Nanobody designs against a flavobacterial OmpH family protein

The target is an OmpH family outer membrane protein from Flavobacteriia: MKRIQRLLTVVAFMLAAAPAFAQLNVGYCNTDSIIVKMPEYQTAMAQLEALSAQYRQEIQDLRAEITSKIQNAQANRSTWTQLRLQKEAEEIQTMQNSLEAYQQEAQQDLMTQERALLEPVVEKLQDAVNSVGTENGYDYILDSSVSRGVVIFRKDSHDISQKVLAKLGLI

The starting nanobody, numbered sequentially along its chain, is: QVQLQESGGGLVQAGGSLRLSCAASGSISSINRMGWYRQAPGKQREFVAISINGNLFYAGSVKGRFTISRDNAKNTVYLQMNSLEPEDTAVYYCNVLYSGKLYWGQGTQVTVSA

Modelled complex:
């Protein structure tokens, strides 16, 4: 009887100590691999490409005008007065400065539009990750995308990417 | 969604002036990029005037003669065209960038006679 009581006391103490060491539930997903599968991302990228193509066409038009003016000035080098040649050179320089300014504005606008178009897509992805985390009792979900450089080692069993894809209706 | 309607085109003699209007179906106060373009017969569409974040850019052939502007209260984009030349004859289109998408009008004809 006393040996059984001591054994039950040791076992009860070990069982009582186990709750003090509750583990964190941590998952991960590759957000870069998920986001490219979202139709909203594909639509946003198509809109950005259309805008980029429009800027490229406009820049080419400005360059073609500058090239044409340079060629015309060269063809009239012996015909035009020195004053006319000087004014033409000044106009060409003004056009070149305007082209450079336009290229900078176009690049800035493309970056602004990319951020604005992707913001609701990233928000939808975040909401799906939050839902997966809540519904499955995760304490943390790490972004395992290589671009983040945060997750160096992971177990395959902690990959929640399929759950996020299912939440988004992509599988 | 934004619908654009150009107006103010027509026939004008060389040296004359026209003002093109581009009415939008919604507020343009949040739009940071708008433009005017033209397409002459047998040519590709080319830009005429563009506003980005209040910075104005013009094709060299129209600089000093054309002015892009807007009236946010009327949801309208304008192109004031002065000292018109026969080479300005084209269909003129406006566009705006709204919610990441370019919207185009149907165009208005401008004809400049010698």

All structures and outcomes here are computed by a structure prediction model, and real binding may differ.

The first design makes Leu97→Val and Lys101→Val in the nanobody's CDR3, and ranks better than the start. Val97 keeps the leucine's contacts with target Leu51 and Gln113, while Val101 rests against target Gln47, which the lysine only grazed. Binder Asn95 gains a hydrogen bond to target Gln54, and binder Leu102 reaches target Ala50. Compact side chains may let the loop sit closer, though neither mutation is tested alone. This design becomes the baseline.

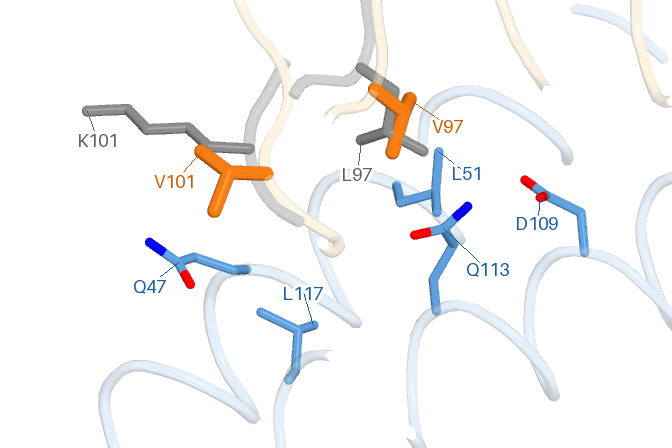
Leu97→Val and Lys101→Val near target Gln47, Leu51 and Gln113, with old side chains in gray, new ones in orange and target residues in blue. Here and below, any dashes link polar atoms that lie close in one sampled model; some don't hold up in repeat predictions, and the text doesn't count them.

Ile50→Phe, Asn53→Asp, Phe57→Val and Ala59→Leu, all in CDR2, rank far worse, and the model cannot place the nanobody reliably. In the baseline, Ile50 and Phe57 both lie against target Tyr102, and Asn53 hydrogen-bonds to target Glu105. Reshaping that packing or putting an acid beside the glutamate could each be responsible. The baseline stays.

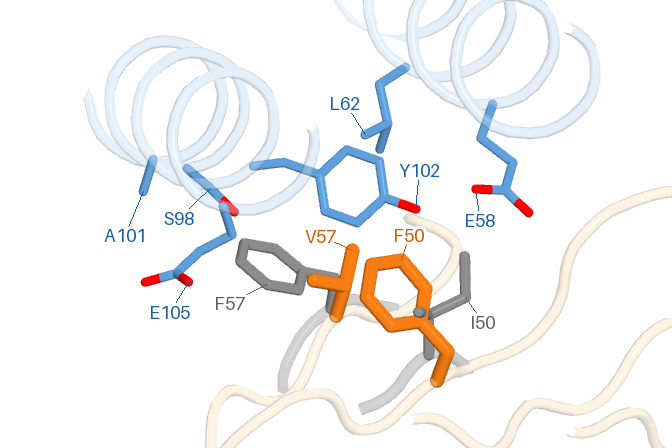
Phe57→Val and Ile50→Phe, overlaid on the earlier pose, near target Glu58, Ala101 and Tyr102.

With Ile52→Ala and Val97→Trp, the design ranks far worse and has no dependable binding geometry. Ile52 had spanned target Tyr55, Tyr102, Glu105 and Asp109, a surface too broad for alanine to cover. Tryptophan may also be too large for the valine's place by target Leu51 and Gln113. Neither mutation is kept.

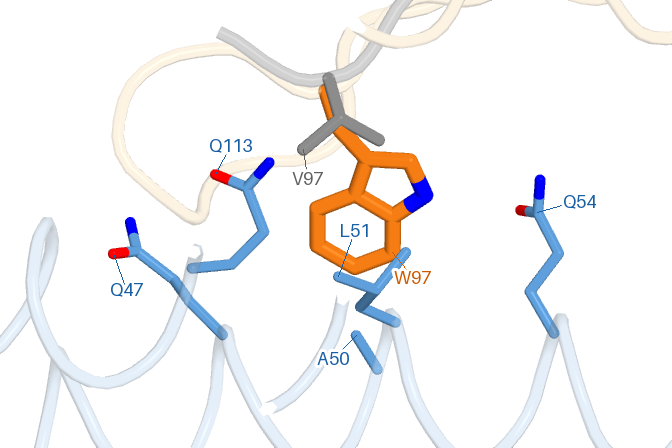
Val97→Trp, superimposed on the earlier pose, near target Leu51, Gln54 and Gln113.

Combining Ile52→Val, Asn55→Tyr, Gly100→Phe and Leu102→Phe gives a far worse rank, with the docking uncertain. The set shortens the side chain by target Tyr55 and Tyr102, replaces a hydrogen-bond partner of target Glu105, and adds two rings to CDR3. One ring replaces Gly100, whose backbone bonds to target Gln113 and may need glycine's flexibility. The causes cannot be separated, and the baseline is unchanged.

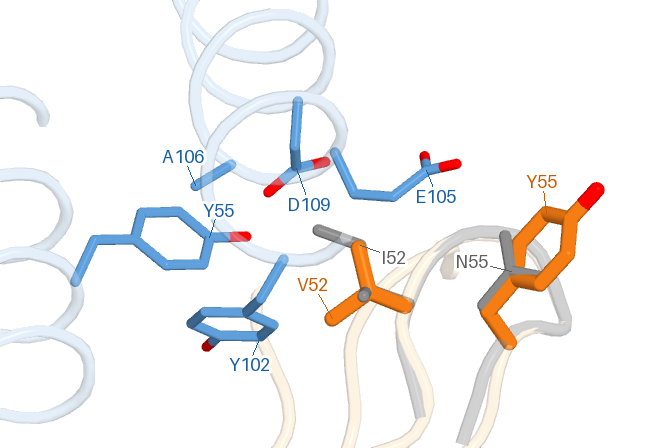
Ile52→Val and Asn55→Tyr, overlaid on the earlier pose, near target Tyr55, Tyr102 and Glu105.

Asn53→His with Leu102→Phe ranks worse. His53 preserves the hydrogen bond to target Glu105 and adds contact with target Gln108 and Asp109, while Phe102 meets the same residues as the leucine. However, binder Asn95 and Trp104 both lose their hold on target Gln54, perhaps because the ring crowds that area. The design is set aside.

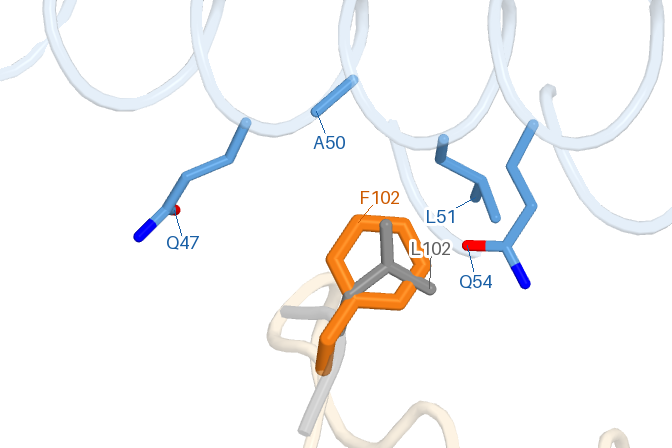
Leu102→Phe beside target Ala50, Leu51 and Gln54.

A design carrying Asn53→Pro, Tyr58→Val, Val97→Thr and Gly100→Ser ranks far worse, and its position on the target is unresolved. Proline cannot donate the asparagine's hydrogen bond to target Glu105, threonine brings a hydroxyl to the greasy target Leu51, and serine restricts the backbone that bonds to target Gln113. Binder Tyr58 had little contact to lose but may support the fold. None of these is retained.

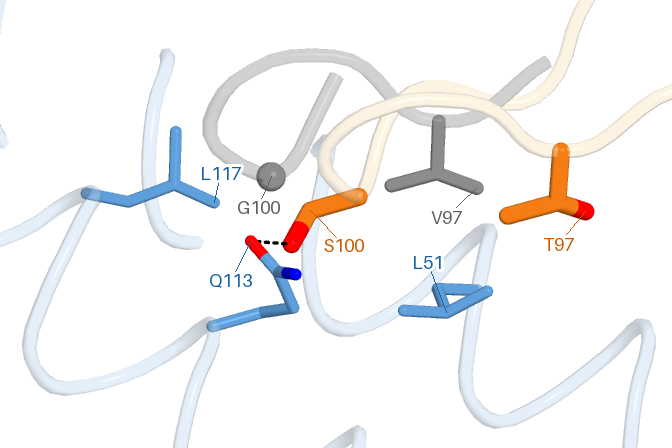
Gly100→Ser and Val97→Thr near target Leu51, Gln113 and Leu117.

Ser99→Lys and Leu102→Gln together rank better. Gln102 gives up contact with target Ala50, stays against target Leu51 and forms a hydrogen bond to target Gln54, so an amide plausibly suits this partly polar spot. Like the serine, Lys99 only skims target Gln113, Ala116 and Leu117, and its contacts show no clear benefit. Binder Asn95 loses its bond to target Gln54, and binder Phe47 its contact with target Asp61. Both mutations enter the baseline.

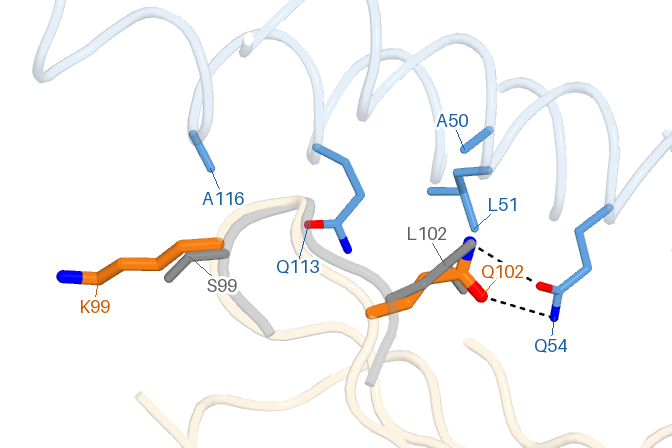
Leu102→Gln and Ser99→Lys near target Leu51, Gln54, Gln113 and Ala116.

The next design has Arg33→Lys, Ile52→Leu, Asn53→Ser and Tyr98→Val, and it ranks better. In CDR1, Lys33 keeps the salt bridge to target Glu58 and the contact with target Tyr55, although the arginine's hydrogen bond to that tyrosine and its contact with target Asp109 go. Leu52 holds target Tyr55, Tyr102 and Glu105 and extends to Ala106 and Asp109. Ser53 nestles against target Glu105 and hydrogen-bonds to it, where the asparagine had become marginal. Position 98 makes no consistent contact either way.

Elsewhere, binder Asn32 gains a hydrogen bond to target Asp109, binder Phe47 recovers target Asp61, and binder Phe57 loses target Ala101. A closer CDR2 fit is a reasonable explanation, though the four mutations share the credit. All four are carried into the new baseline.

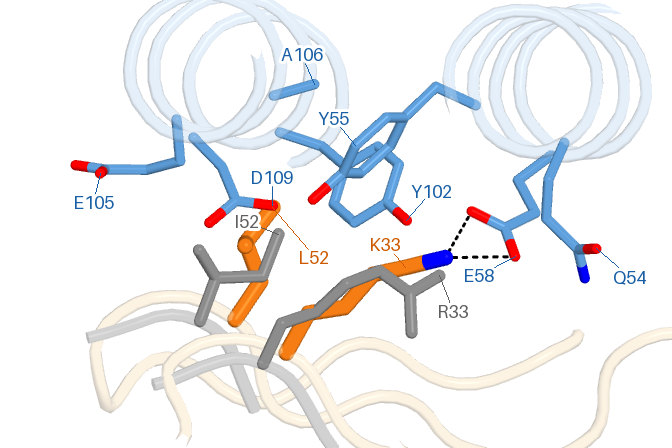
Ile52→Leu and Arg33→Lys near target Tyr55, Glu58, Tyr102, Ala106 and Asp109.

Ile50→Leu, Leu52→Phe, Gly100→Phe and Gln102→Tyr rank far worse, leaving the complex poorly defined. Both aliphatic residues facing target Tyr102 change shape, and rings replace the glycine at target Gln113 and the glutamine at target Leu51. The combined bulk may keep the loops from seating. The baseline stands.

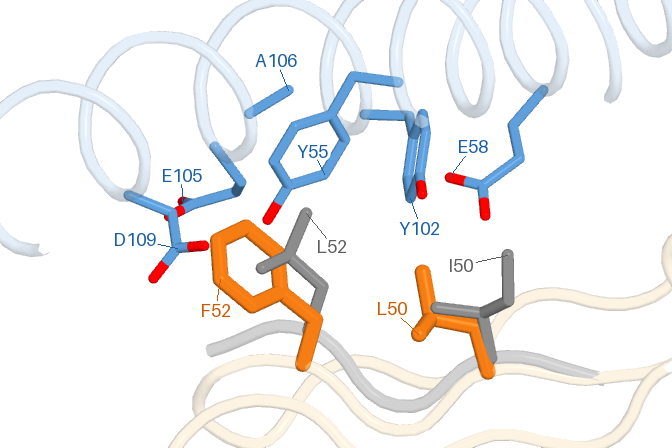
Leu52→Phe and Ile50→Leu, superimposed on the earlier pose, near target Tyr55, Glu58 and Tyr102.

The rank is worse with Asn55→Ala, Lys99→Ser, Val101→Lys and Gln102→Pro. Ala55 gives up a faint contact with target Glu105, Ser99 stays peripheral, and Lys101 still touches target Gln47. Pro102 meets target Gln54 in place of Leu51. Binder Val97 loses target Gln113 and binder Ser53 sits less closely against target Glu105, suggesting a shift in the loops that the restored bond from binder Asn95 to target Gln54 does not offset. These mutations are dropped.

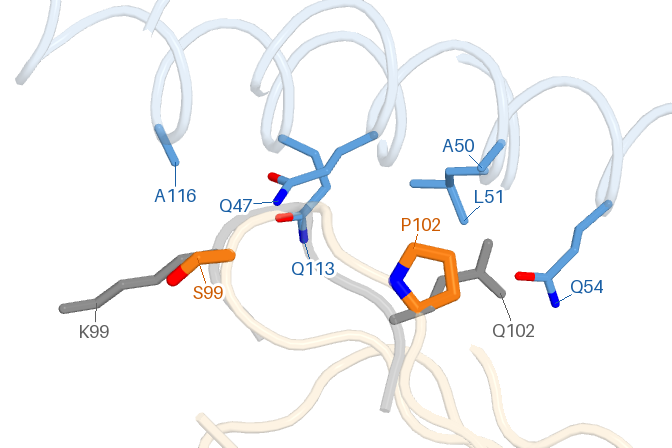
Gln102→Pro and Lys99→Ser near target Gln47, Leu51, Gln54 and Gln113.

Pairing Lys33→Leu with Lys99→Val ranks far worse, and no trustworthy complex emerges. Leucine cannot form the salt bridge from Lys33 to target Glu58, and it may leave that acid covered without a countercharge. Because Lys99 has only fleeting contacts, position 33 is the likelier cause. The baseline keeps both lysines.

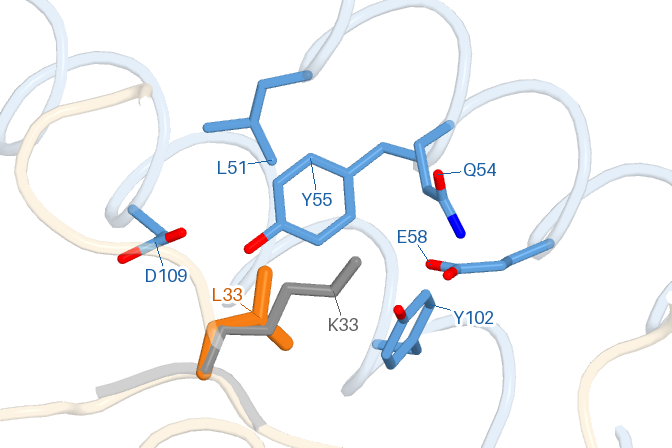
Lys33→Leu, overlaid on the earlier pose, near target Tyr55, Glu58 and Asp109.

Leu52→Phe plus Tyr58→Phe ranks worse. Phe52 reaches the same target residues as the leucine, and binder position 58 remains at the fringe, near target Leu62 and Glu65. Binder Ser53 loses its close contact with target Glu105, so the larger ring may nudge its neighbor away. The pair is not adopted.

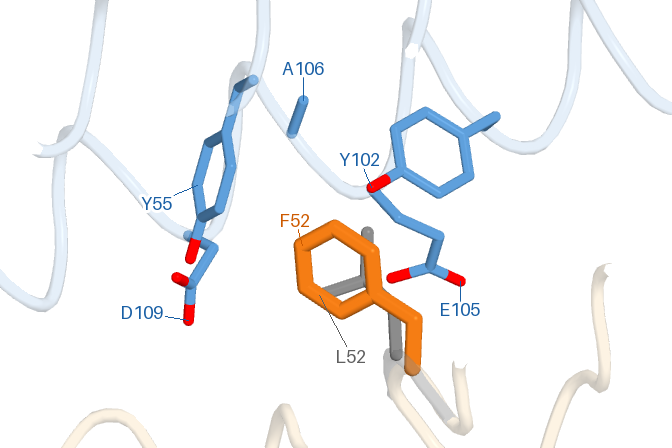
Leu52→Phe among target Tyr55, Tyr102, Glu105, Ala106 and Asp109.

With Leu52→Ser and Ser53→Asp, the rank is far worse. Ser52 only brushes target Tyr102 and Glu105 and loses Tyr55, Ala106 and Asp109 altogether. Asp53 makes no hydrogen bond to target Glu105 and probably repels it. Both hydrophobic cover and polar pairing are lost, and the baseline holds.

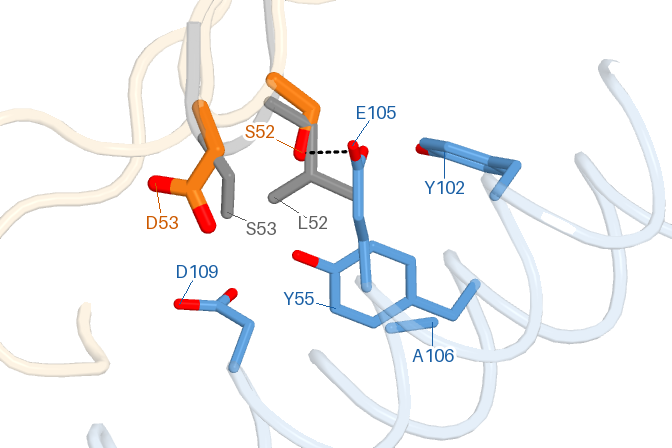
Leu52→Ser and Ser53→Asp near target Tyr55, Tyr102 and Glu105.

Leu52→Ile and Ser53→Asn restore the starting residues at these positions, and the design ranks far worse. Ile52 misses target Ala106, and Asn53 bonds to target Glu105 without the serine's close fit. Binder Asn32 loses its bond to target Asp109, while binder Phe57 regains target Ala101. The drop is large for such modest contact changes, but it shows that Leu52 and Ser53 matter as a pair in this background. Both stay.

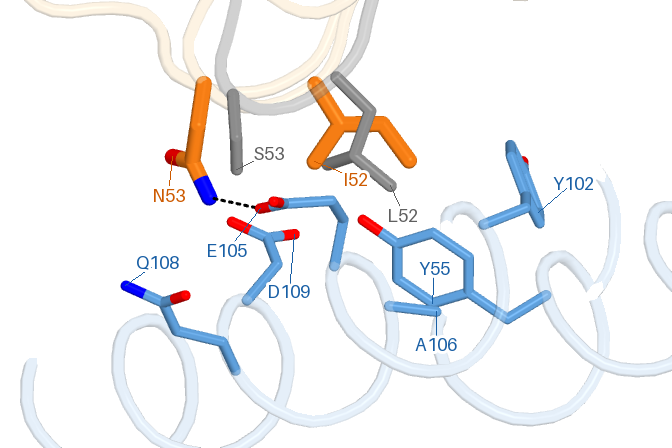
Leu52→Ile and Ser53→Asn near target Glu105, Ala106 and Asp109.

Leu52→Trp, Ala59→Tyr, Lys99→Ser and Val101→Arg together rank far worse. Trp52 covers the leucine's partners, Tyr59 adds contact with target Asp61, Arg101 stays on target Gln47, and Ser99 remains marginal. As in the earlier design with Ser99 and a basic residue at 101, binder Asn95 bonds to target Gln54, while binder Val97 leaves target Gln113 and binder Ser53 loosens against target Glu105. The bigger side chains may disturb the fit of both loops, and the baseline is retained.

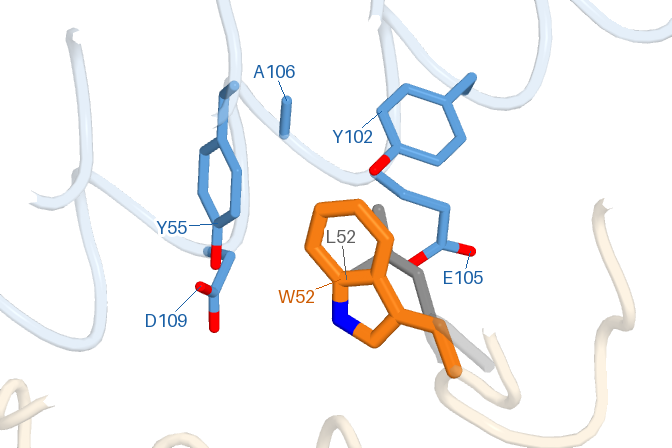
Leu52→Trp among target Tyr55, Tyr102, Glu105, Ala106 and Asp109.

A design with Ile50→Phe, Ser53→Asp, Asn55→Arg and Gln102→Tyr ranks far worse, and the model finds no convincing arrangement. Aspartate again replaces a hydrogen-bond donor at target Glu105, and any attraction from Arg55 fails to rescue the design. The rings may also crowd target Glu58, Tyr102 and Leu51. Nothing is carried forward.

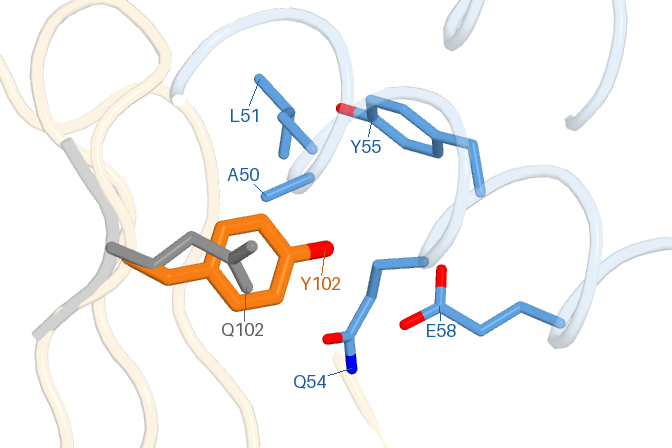
Gln102→Tyr, superimposed on the earlier pose, near target Ala50, Leu51 and Gln54.

Ile50→Met with Leu52→Thr ranks far worse, with the nanobody's placement in doubt. Methionine is more flexible than the isoleucine lying against target Glu58 and Tyr102, and threonine is shorter and more polar than the leucine spanning target Tyr55 and Tyr102. Either could weaken the shared packing, and the baseline remains.

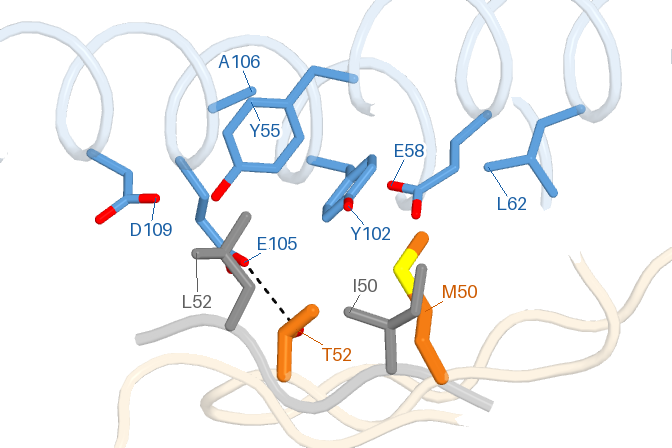
Leu52→Thr and Ile50→Met near target Tyr55, Glu58 and Tyr102.

The best design overall carries Arg33→Lys, Ile52→Leu, Asn53→Ser, Leu97→Val, Tyr98→Val, Ser99→Lys, Leu102→Gln and Lys101→Val. It ranks far better than the start, and its predicted interface is confident. Its sequence is: QVQLQESGGGLVQAGGSLRLSCAASGSISSINKMGWYRQAPGKQREFVAISLSGNLFYAGSVKGRFTISRDNAKNTVYLQMNSLEPEDTAVYYCNVVVKGVQYWGQGTQVTVSA

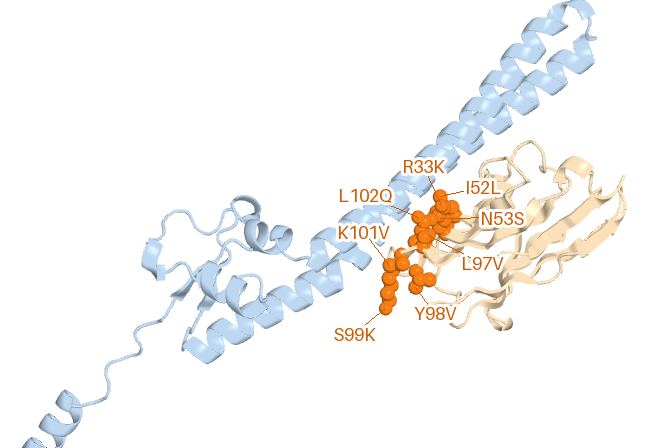
The whole final complex, with the target in pale blue, the binder in pale orange and the side chains that differ from the start as orange spheres.

On this helical site, the predictions favor medium-sized hydrophobic residues over target Tyr55 and Tyr102, with polar partners for the surrounding acids. Binder Leu52 covers both tyrosines, while Ile50 and Phe57 support it at target Tyr102. Binder Lys33 supplies a positive charge to target Glu58, Ser53 a small hydrogen-bond donor to target Glu105, and Asn32 a bond to target Asp109. The framework contributes too: Tyr37 bonds to target Gln54 and Glu58, and Phe47 lies across target Glu58, Asp61 and Leu62. The backbone of binder Gly60 bonds to target Glu65.

In CDR3, the predictions favor compact Val97 against target Leu51 and Gln113, Gly100 with its backbone bond to target Gln113, and Val101 at target Gln47. Binder Gln102 rests on target Leu51, although its hydrogen bond to target Gln54 does not persist in the final model. Designs rank lower when they put a small or aromatic residue at binder position 52, an acid at 53, an uncharged residue at 33 or a ring at 97 or 102, or when they replace Ile50 or Gly100. Every one of these changes comes with other mutations, so they are patterns to avoid and not isolated effects.